# Fitting a nanobody to a gibberellin regulated protein

The site on this gibberellin regulated protein from Pentapetalae poses a problem of mixed chemistry. Small and aliphatic residues lie beside two aspartates, a lysine and exposed backbone, so a binder has to cover nonpolar surface while accommodating the polar groups around it. All the structures and binding outcomes described here came from computation, and none from experiment.

Target sequence: MAVVELSIAGGEGSVPIAECPSACSVRCSATHHRGQCMDVCIDCCGKCLCVPSGTIGHKDECPCYRDMKTKEGLPKCP

Starting nanobody (VHH): EVQLQASGGGLVQAGGSLRLSCAASRSISSFFAAGWYRQAPGKQRELVASISIYDVIQYPDSVKGRFAISRDNAENTVYLQMNSLKPEDTAVYYCNTLTKSGQQFWGQGTQVTVSS

Predicted complex (target, then binder):
């Protein structure tokens, strides 16, 4: 069984805008704070068109997503 | 519930231009994204242009450089400017909006026919 197609979202601008909610559903699947995670993840995806693989880490796949900060200078995207 | 009304289709000769409009029944600035799709007979519906609430835009290679999506938040309208039209652009064009939860709302299609 090949899940290789999950890695096609490994670059900037590679996620179609319409897929941001589903990509973020996967990204946020391991947290108890899904509503907050989804809201922020989708906003980040809407700007970067990229969501890192898995539920945590791998942010180097998506530099825009990785480097986005809150107004307080803290990492924004889960 | 969102009502979308697409207009602007018609018959045009190859090389010509058309501008499609999609008027929404509520503020388009409240949606995560809007887009234009097209479907030719016997083919699957395909993305033509999309724009996020942050003005990030996507086009497939088949229309890149010829089509331009834009929005006017004051008029609650999304536009598709189509230039250098080709017969292969002939299709029914649909607009949609997308919420953050992934819900899509679709307008009725408008026919674009490009004659050679």
């Amino acid at each position: 069984m090949a899940v290789v197609e999950l890695s096609i979202a490994g670059g900037e601008g590679s996620v179609p805008i319409a897929e941001c909610p589903s990509a973020c559903s996967v990204r946020c699947s391991a947290t108890h704070h899904r509503g907050q995670c989804m809201d922020v993840c989708i906003d980040c995806c809407g700007k970067c068109l990229c969501v890192p693989s898995g539920t945590i880490g791998h942010k180097d796949e998506c530099p825009c997503y990785r480097d986005m900060k809150t107004k307080e200078g803290l990492p924004k995207c889960p | 519930e969102v009502q979308l009304q697409a207009s602007g289709g018609g018959l045009v000769q190859a090389g010509g231009s058309l501008r499609l409009s999609c008027a929404a029944s509520r503020s388009i600035s409240s949606f995560f994204a809007a887009g234009w799709y097209r479907q030719a007979p016997g083919k699957q519906r395909e993305l033509v242009a999309s724009i996020s609430i942050y003005d990030v835009i996507q086009y497939p290679d088949s229309v890149k450089g010829r089509f331009a999506i834009s929005r006017d938040n004051a008029e609650n309208t999304v536009y598709l400017q189509m230039n250098s039209l080709k017969p292969e652009d002939t299709a029914v064009y649909y607009c949609n909006t997308l919420t953050k939860s992934g819900q899509q709302f679709w307008g009725q299609g408008t026919q674009v026919t490009v004659s050679s």

Residues are numbered sequentially along each chain, without an antibody numbering scheme. Each round mutated the parent, meaning the best design up to that point, and was compared with it.

## CDR3 and the target's helices

The first round changed the binder's Leu98 to Met. The leucine had rested on target Ala18. In predicted binding, the advantage went to the variant, which became the parent. Methionine kept Ala18 and reached target Pro21, while the binder's Lys100 gained packing and a backbone hydrogen bond with target Asp39. A longer, flexible side chain probably spanned this nonpolar patch better.

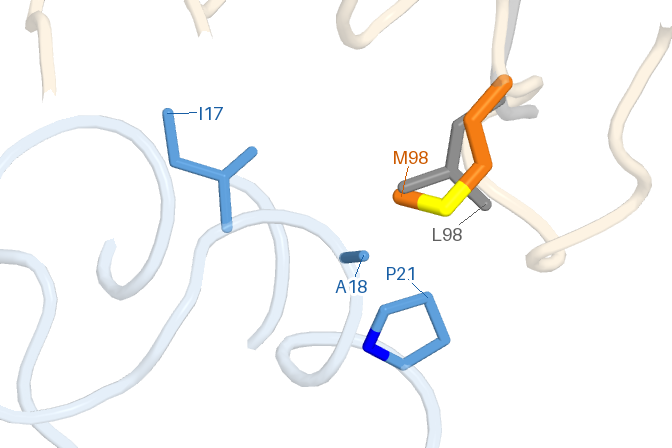
Leu98 to Met beside target Ile17, Ala18 and Pro21, with the old side chain gray, the new one orange and target residues blue. In every panel, a dashed line is a polar contact in that particular model; the discussion ignores those that don't recur across predictions.

Next came Lys100 to Trp. Besides its backbone hydrogen bond, the lysine had made salt bridges to target Asp39 and Asp43 and packed against Asp39 and Ile42. The mutation was expected to weaken binding. Tryptophan lay against Ile42 and Asp43 but made none of those polar bonds, which suggested that bulk could not replace a positive charge between two carboxylates.

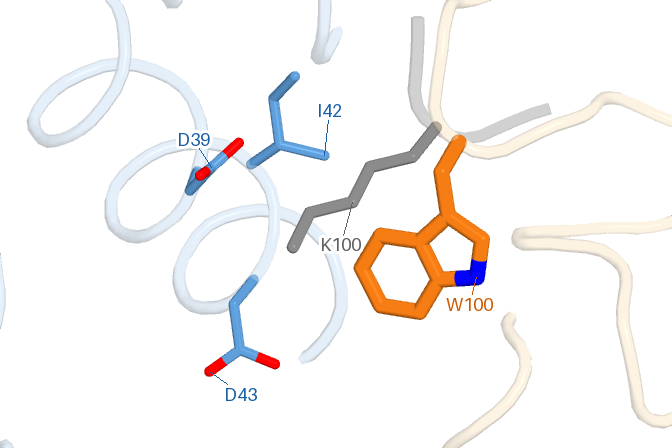
Lys100 to Trp, with target Asp39, Ile42 and Asp43.

One round combined Ser50 to Glu in CDR2 with Met98 to Ile and Ser101 to Tyr. The serines had only grazed target Ile17 and Pro21, respectively, while Met98 covered Ala18 and Pro21. The model suggested that this binder might well hold the target far less avidly. Glu50 packed on Ile17 and Ala18 and bonded to the Ala18 backbone, but Ile98 lost Pro21 and Tyr101 made only glancing contacts. The binder's Ser52 and Lys100 lost their backbone hydrogen bonds, and Lys100 its bridge to Asp43. These losses may have outweighed the gains, though no single mutation could be blamed.

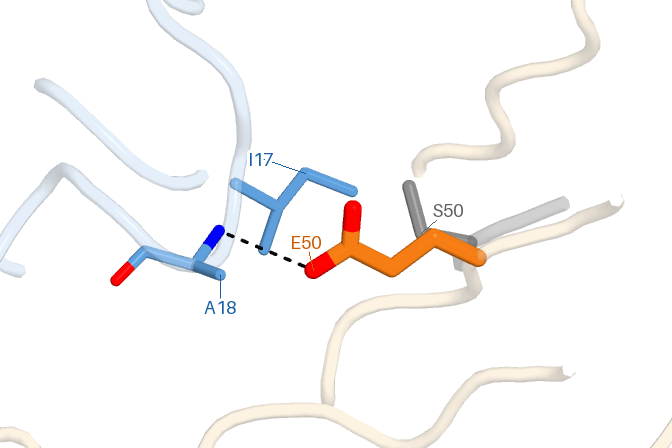
Ser50 to Glu, with target Ile17 and Ala18.

Ser101 to Ile was then tried alone, where serine had just brushed target Pro21. Against the parent, predicted binding was roughly a tie, and serine stayed. Isoleucine came no closer to packing, so the position seemed peripheral.

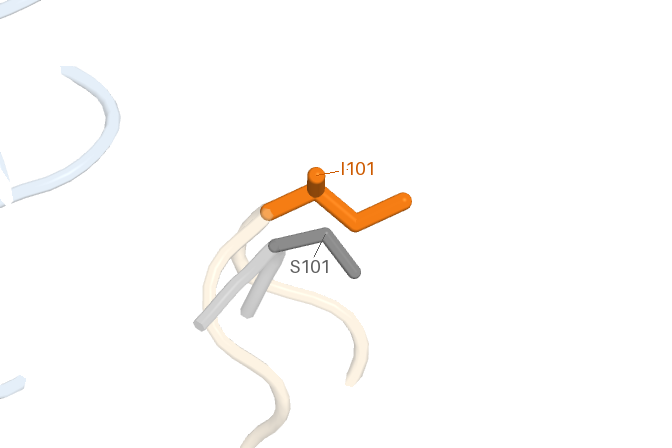
Ser101 to Ile, with no target residue near enough to be drawn.

## CDR2 around target Ile17, Gly46 and Lys47

The binder's Tyr54 was changed to Phe. Tyrosine had packed on target Asp43, Gly46 and Lys47 and hydrogen-bonded to Asp43. The mutation was expected to improve binding and was carried forward. Phenylalanine kept the packing without the hydrogen bond, although the binder's Phe32 slipped off target Cys20. Perhaps the hydroxyl's bond had not repaid the cost of taking it out of water.

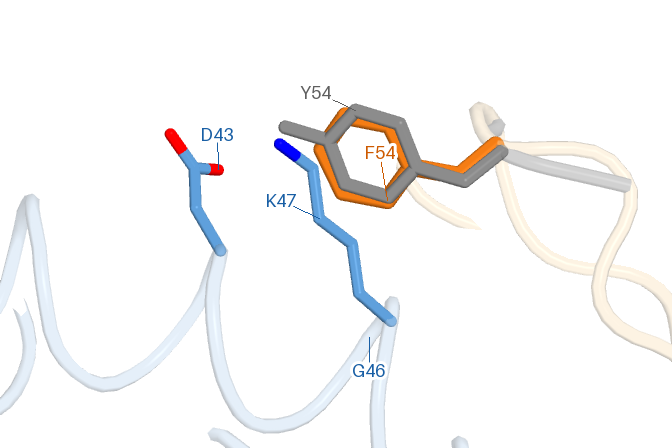
Tyr54 to Phe, with target Asp43, Gly46 and Lys47.

Ser50 to Gly and Ile51 to Lys came together, at positions that had both skimmed target Ile17. By prediction, this binder might well bind more avidly, and it became the parent. Both new residues remained marginal, but the binder's Phe32 regained target Cys20 and its Ser52 now packed on target Gly46. The benefit was possibly indirect, through a resettling of CDR2, and could not be assigned to either mutation.

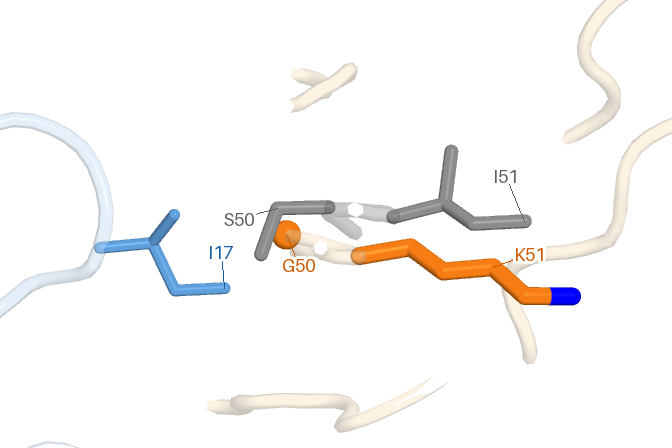
Ser50 to Gly and Ile51 to Lys, with target Ile17.

Ser52 to Asn replaced a residue that had packed on target Ile17 and Gly46 and bonded to the Gly46 backbone. Neither variant nor parent had a clear predicted advantage, so the parent stood. Asparagine preserved the Ile17 contact and the hydrogen bond, which may have been what mattered. Packing on Gly46 was lost, as were Phe32's contacts with target Cys20 and Gly46 and a bond from the binder's Gln58 to the target Gly13 backbone.

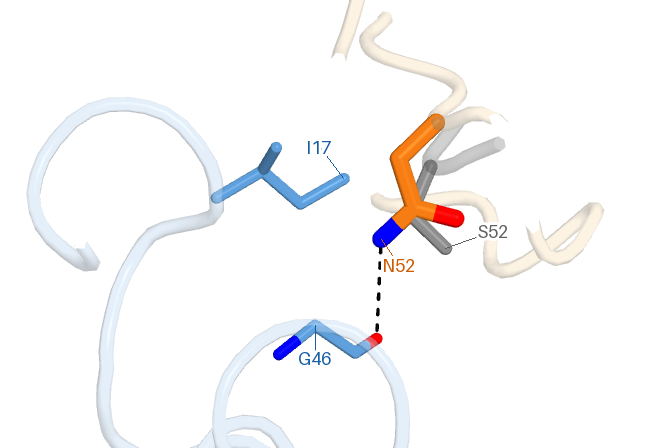
Ser52 to Asn, with target Ile17 and Gly46.

Phe54 to Ala removed the ring that had lain across target Asp43, Gly46 and Lys47. This was expected to weaken binding greatly. Alanine reached only Lys47, the binder shifted on the target, and Lys100 lost its hold on target Asp39. The ring had apparently helped to position the whole interface.

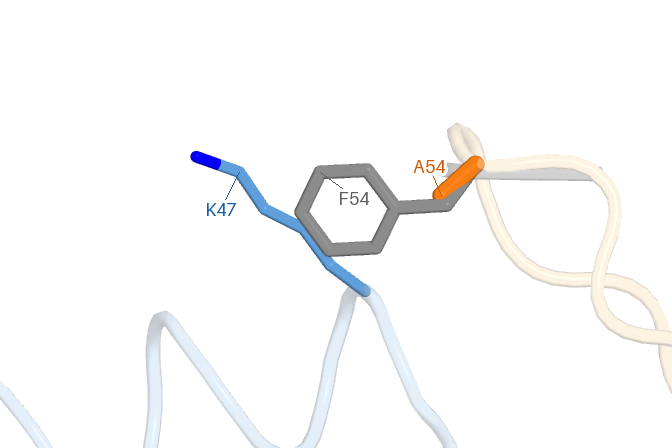
Phe54 to Ala near target Lys47, with the old binder laid onto the new pose.

Phe54 to His put a different ring over the same three target residues. In the model, this binder might well bind far less avidly. Histidine kept the packing and hydrogen-bonded to both the side chain and the backbone of target Asp43. Elsewhere, Gln58 lost its bond to target Gly13, and Lys100 its packing and backbone bond with target Asp39. As with tyrosine, polar bonds here seemed worth less than a wholly nonpolar ring.

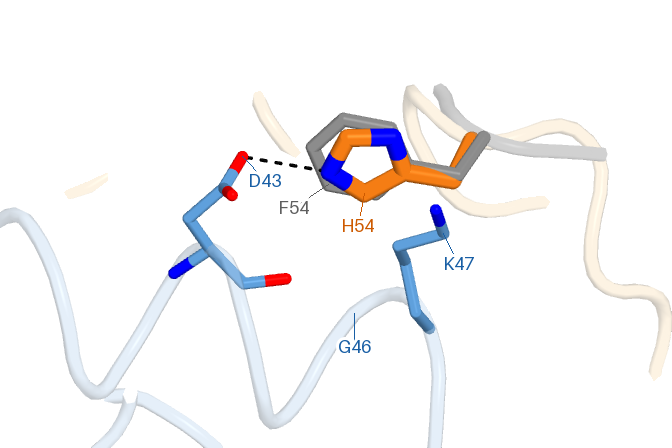
Phe54 to His, with target Asp43, Gly46 and Lys47.

## CDR1 and its neighbors at the center of the site

The following round joined Phe32 to Trp, Gly50 back to Ser, and Ser52 to Asn. Phe32 had covered target Ile17, Cys20, Ile42 and Gly46, Gly50 had grazed Ile17, and Ser52 had touched Ile17 and Gly46, bonding to the latter's backbone. The predicted advantage lay with the variant, and all three mutations passed into the parent.

Trp32 kept its predecessor's packing and added a hydrogen bond to target Asp43. Ser50 stayed marginal and Asn52 kept the backbone bond, while the binder's Val56 lost target Lys47 and Gln58 lost Gly13. An indole can cover nonpolar surface while donating a hydrogen bond, a plausible source of the gain, but Trp32 was never tested alone.

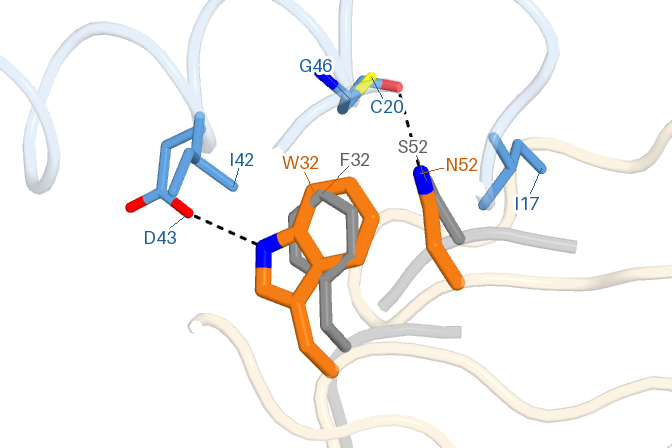
Phe32 to Trp and Ser52 to Asn, with target Ile17, Cys20, Ile42, Asp43 and Gly46.

Phe54 to Arg placed a charge where the ring had met target Asp43, Gly46 and Lys47. Binding was expected to become much weaker. Arginine formed a salt bridge with Asp43 but sat close to the like charge of Lys47 and no longer covered Gly46. The binder's Trp32 and Lys100 both lost their bonds to Asp43, so the newcomer probably competed with them.

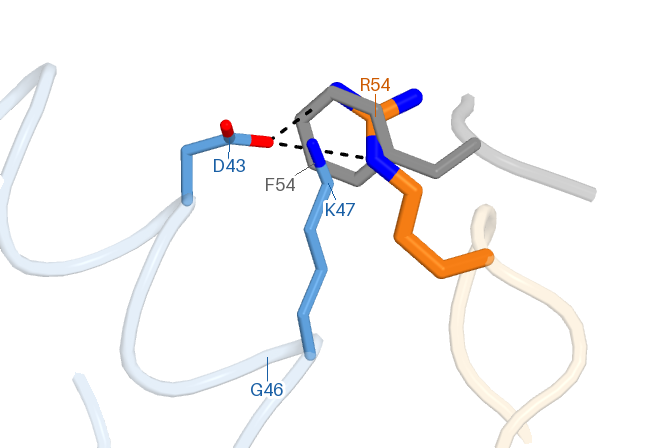
Phe54 to Arg, with target Asp43, Gly46 and Lys47.

Asn52 to Glu was paired with Met98 to Tyr. Asparagine had touched target Ile17 and bonded to the Gly46 backbone, and methionine had covered Ala18 and Pro21. The prediction was that this binder might well bind far less avidly. It could not be placed reliably on the target, leaving no contacts to explain the result.

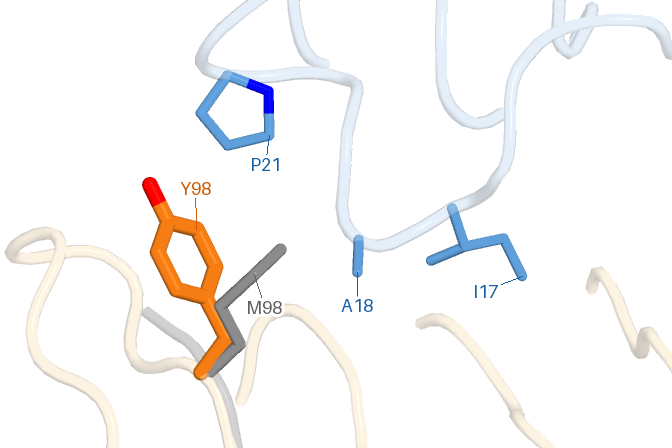
Met98 to Tyr near target Ile17, Ala18 and Pro21, with the variant laid onto the earlier design's pose.

Asn52 to Thr and Phe54 to Tyr altered both the hydrogen-bond partner of target Gly46 and the ring over Asp43, Gly46 and Lys47. In predicted binding, the parent won by a wide margin. Thr52 kept the backbone bond and packed on Ile17 and Gly46. Tyr54 bonded to Asp43, and Trp32 ceased to. Competition for that aspartate may have contributed, though threonine's share was unknown.

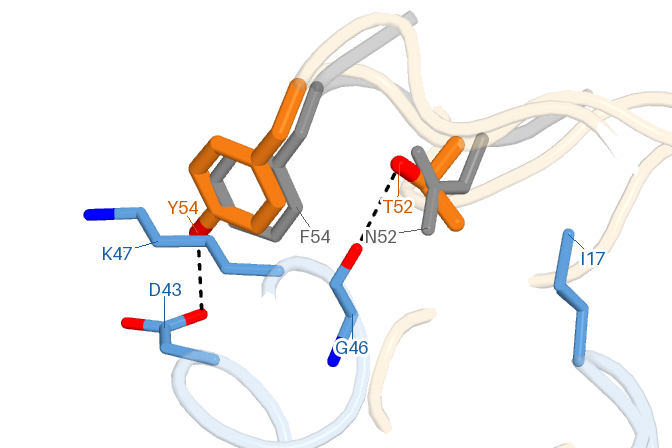
Phe54 to Tyr and Asn52 to Thr, with target Ile17, Asp43, Gly46 and Lys47.

## Along the rim, from target Pro21 to Leu49

Ser101 to Ala revisited the binder residue that had brushed target Pro21. It was expected to leave binding about as it was, and was not kept. Alanine hardly met Pro21 either, again suggesting a position with little role.

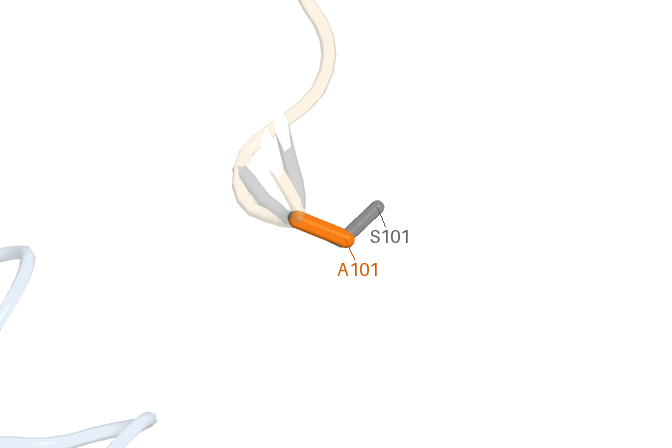
Ser101 to Ala, with no target residue within drawing range.

Another round made Phe54 to Tyr, Gln58 to Lys and Met98 to Gln. Phe54 had covered target Asp43, Gly46 and Lys47, and Met98 Ala18 and Pro21. Gln58 had bonded to the backbone of target Val15 and Ile17 and packed on Pro16, Ile17 and Leu49. As modelled, the binder might well bind less avidly. Lys58 kept only the Ile17 packing and bonded to the Gly13 backbone. Gln98 bonded to the Ala18 backbone but lost Pro21, and Tyr54 again took Asp43 as Trp32 let go. The new bonds seemingly did not offset the combined losses.

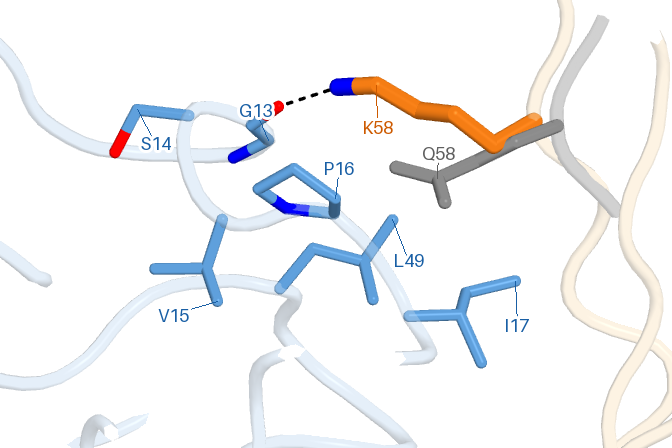
Gln58 to Lys, with target Gly13, Ser14, Val15, Pro16, Ile17 and Leu49.

Ile57 to Phe accompanied Met98 to Thr and Lys100 to Thr. Ile57 had skimmed target Ile17, Met98 had covered Ala18 and Pro21, and Lys100 had bridged Asp39 and Asp43. The predicted advantage went heavily to the parent. All three replacements made only faint contact, and Trp32 lost its bond to Asp43. The threonines were probably too short, and the salt bridges had gone with the lysine.

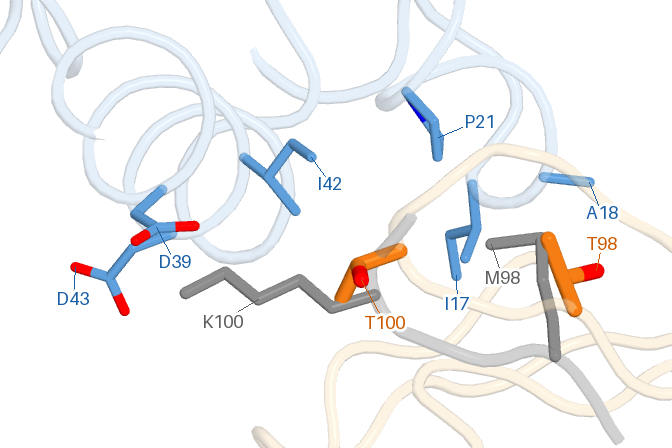
Lys100 to Thr and Met98 to Thr, with target Ile17, Ala18, Pro21, Asp39, Ile42 and Asp43.

Val56 to Phe enlarged a binder residue that had rested on target Leu49. This was expected to weaken binding. The ring packed on target Lys47 instead, suggesting that the compact valine fitted the leucine better.

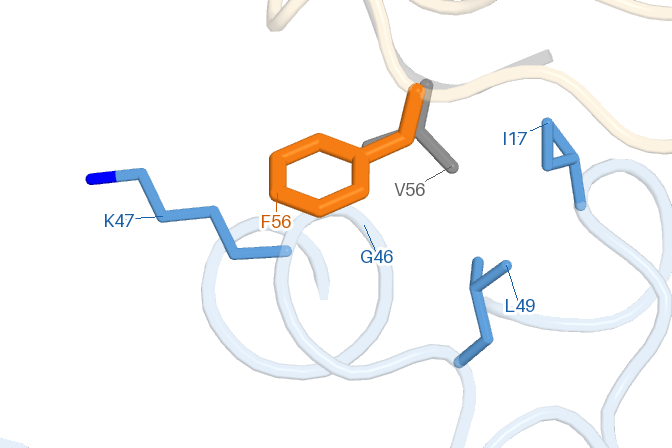
Val56 to Phe, with target Ile17, Gly46, Lys47 and Leu49.

Gln58 to Ile, Met98 to Tyr and Lys100 to Tyr replaced, respectively, the partners of the target's Val15 to Ile17 backbone, its Ala18 and Pro21, and its two aspartates. By prediction, this binder might well bind far less avidly. No dependable pose emerged, so contacts could not show which mutation mattered.

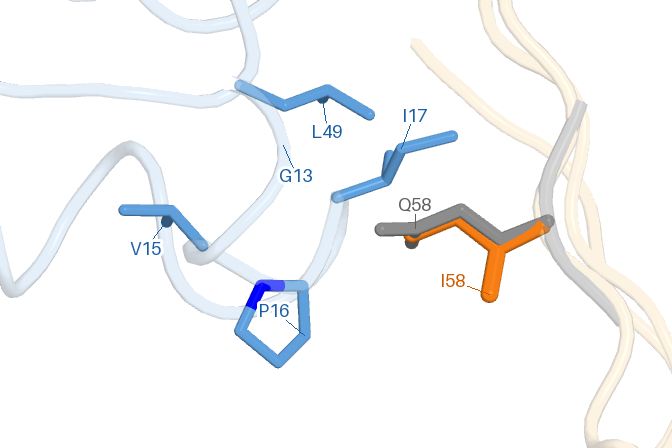
Gln58 to Ile near target Gly13, Val15, Pro16, Ile17 and Leu49, with the variant laid onto the earlier design's pose.

## What this target wants

The best design overall carried Phe32 to Trp, Ile51 to Lys, Ser52 to Asn, Tyr54 to Phe and Leu98 to Met, with Ser50 restored. Its interface was modelled with confidence, and it was predicted to bind far better than the starting nanobody.

Final sequence: EVQLQASGGGLVQAGGSLRLSCAASRSISSFWAAGWYRQAPGKQRELVASKNIFDVIQYPDSVKGRFAISRDNAENTVYLQMNSLKPEDTAVYYCNTMTKSGQQFWGQGTQVTVSS

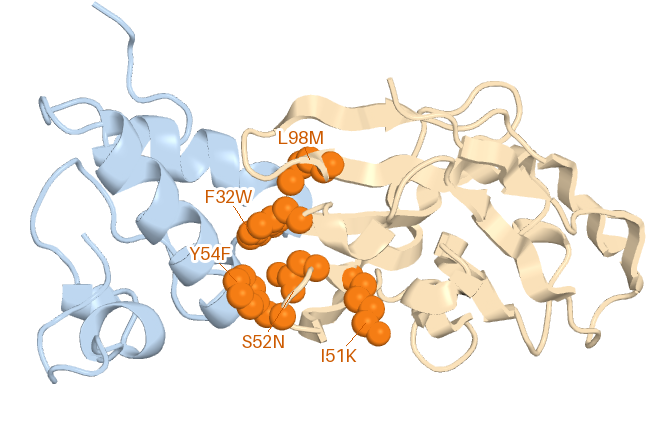
The whole final complex, with the target pale blue, the binder pale orange and the side chains that differ from the start as orange spheres.

The predictions favored a large aromatic at binder position 32 over target Ile17, Cys20, Ile42 and Gly46, and a nonpolar ring at 54 over Asp43, Gly46 and Lys47. They favored lysine at 100 between the target's aspartates, flexible methionine at 98 across Ala18 and Pro21, and compact valine at 56 against Leu49. Target backbone was served by serine or asparagine at 52 and glutamine at 58, while position 101 tolerated both alanine and isoleucine.

They disfavored shrinking position 54, making it polar or charged, removing the charge at 100, and enlarging 56 to a ring. Extra hydrogen bonds alone did not ensure a predicted gain, especially when a new partner for target Asp43 came at the expense of an existing one.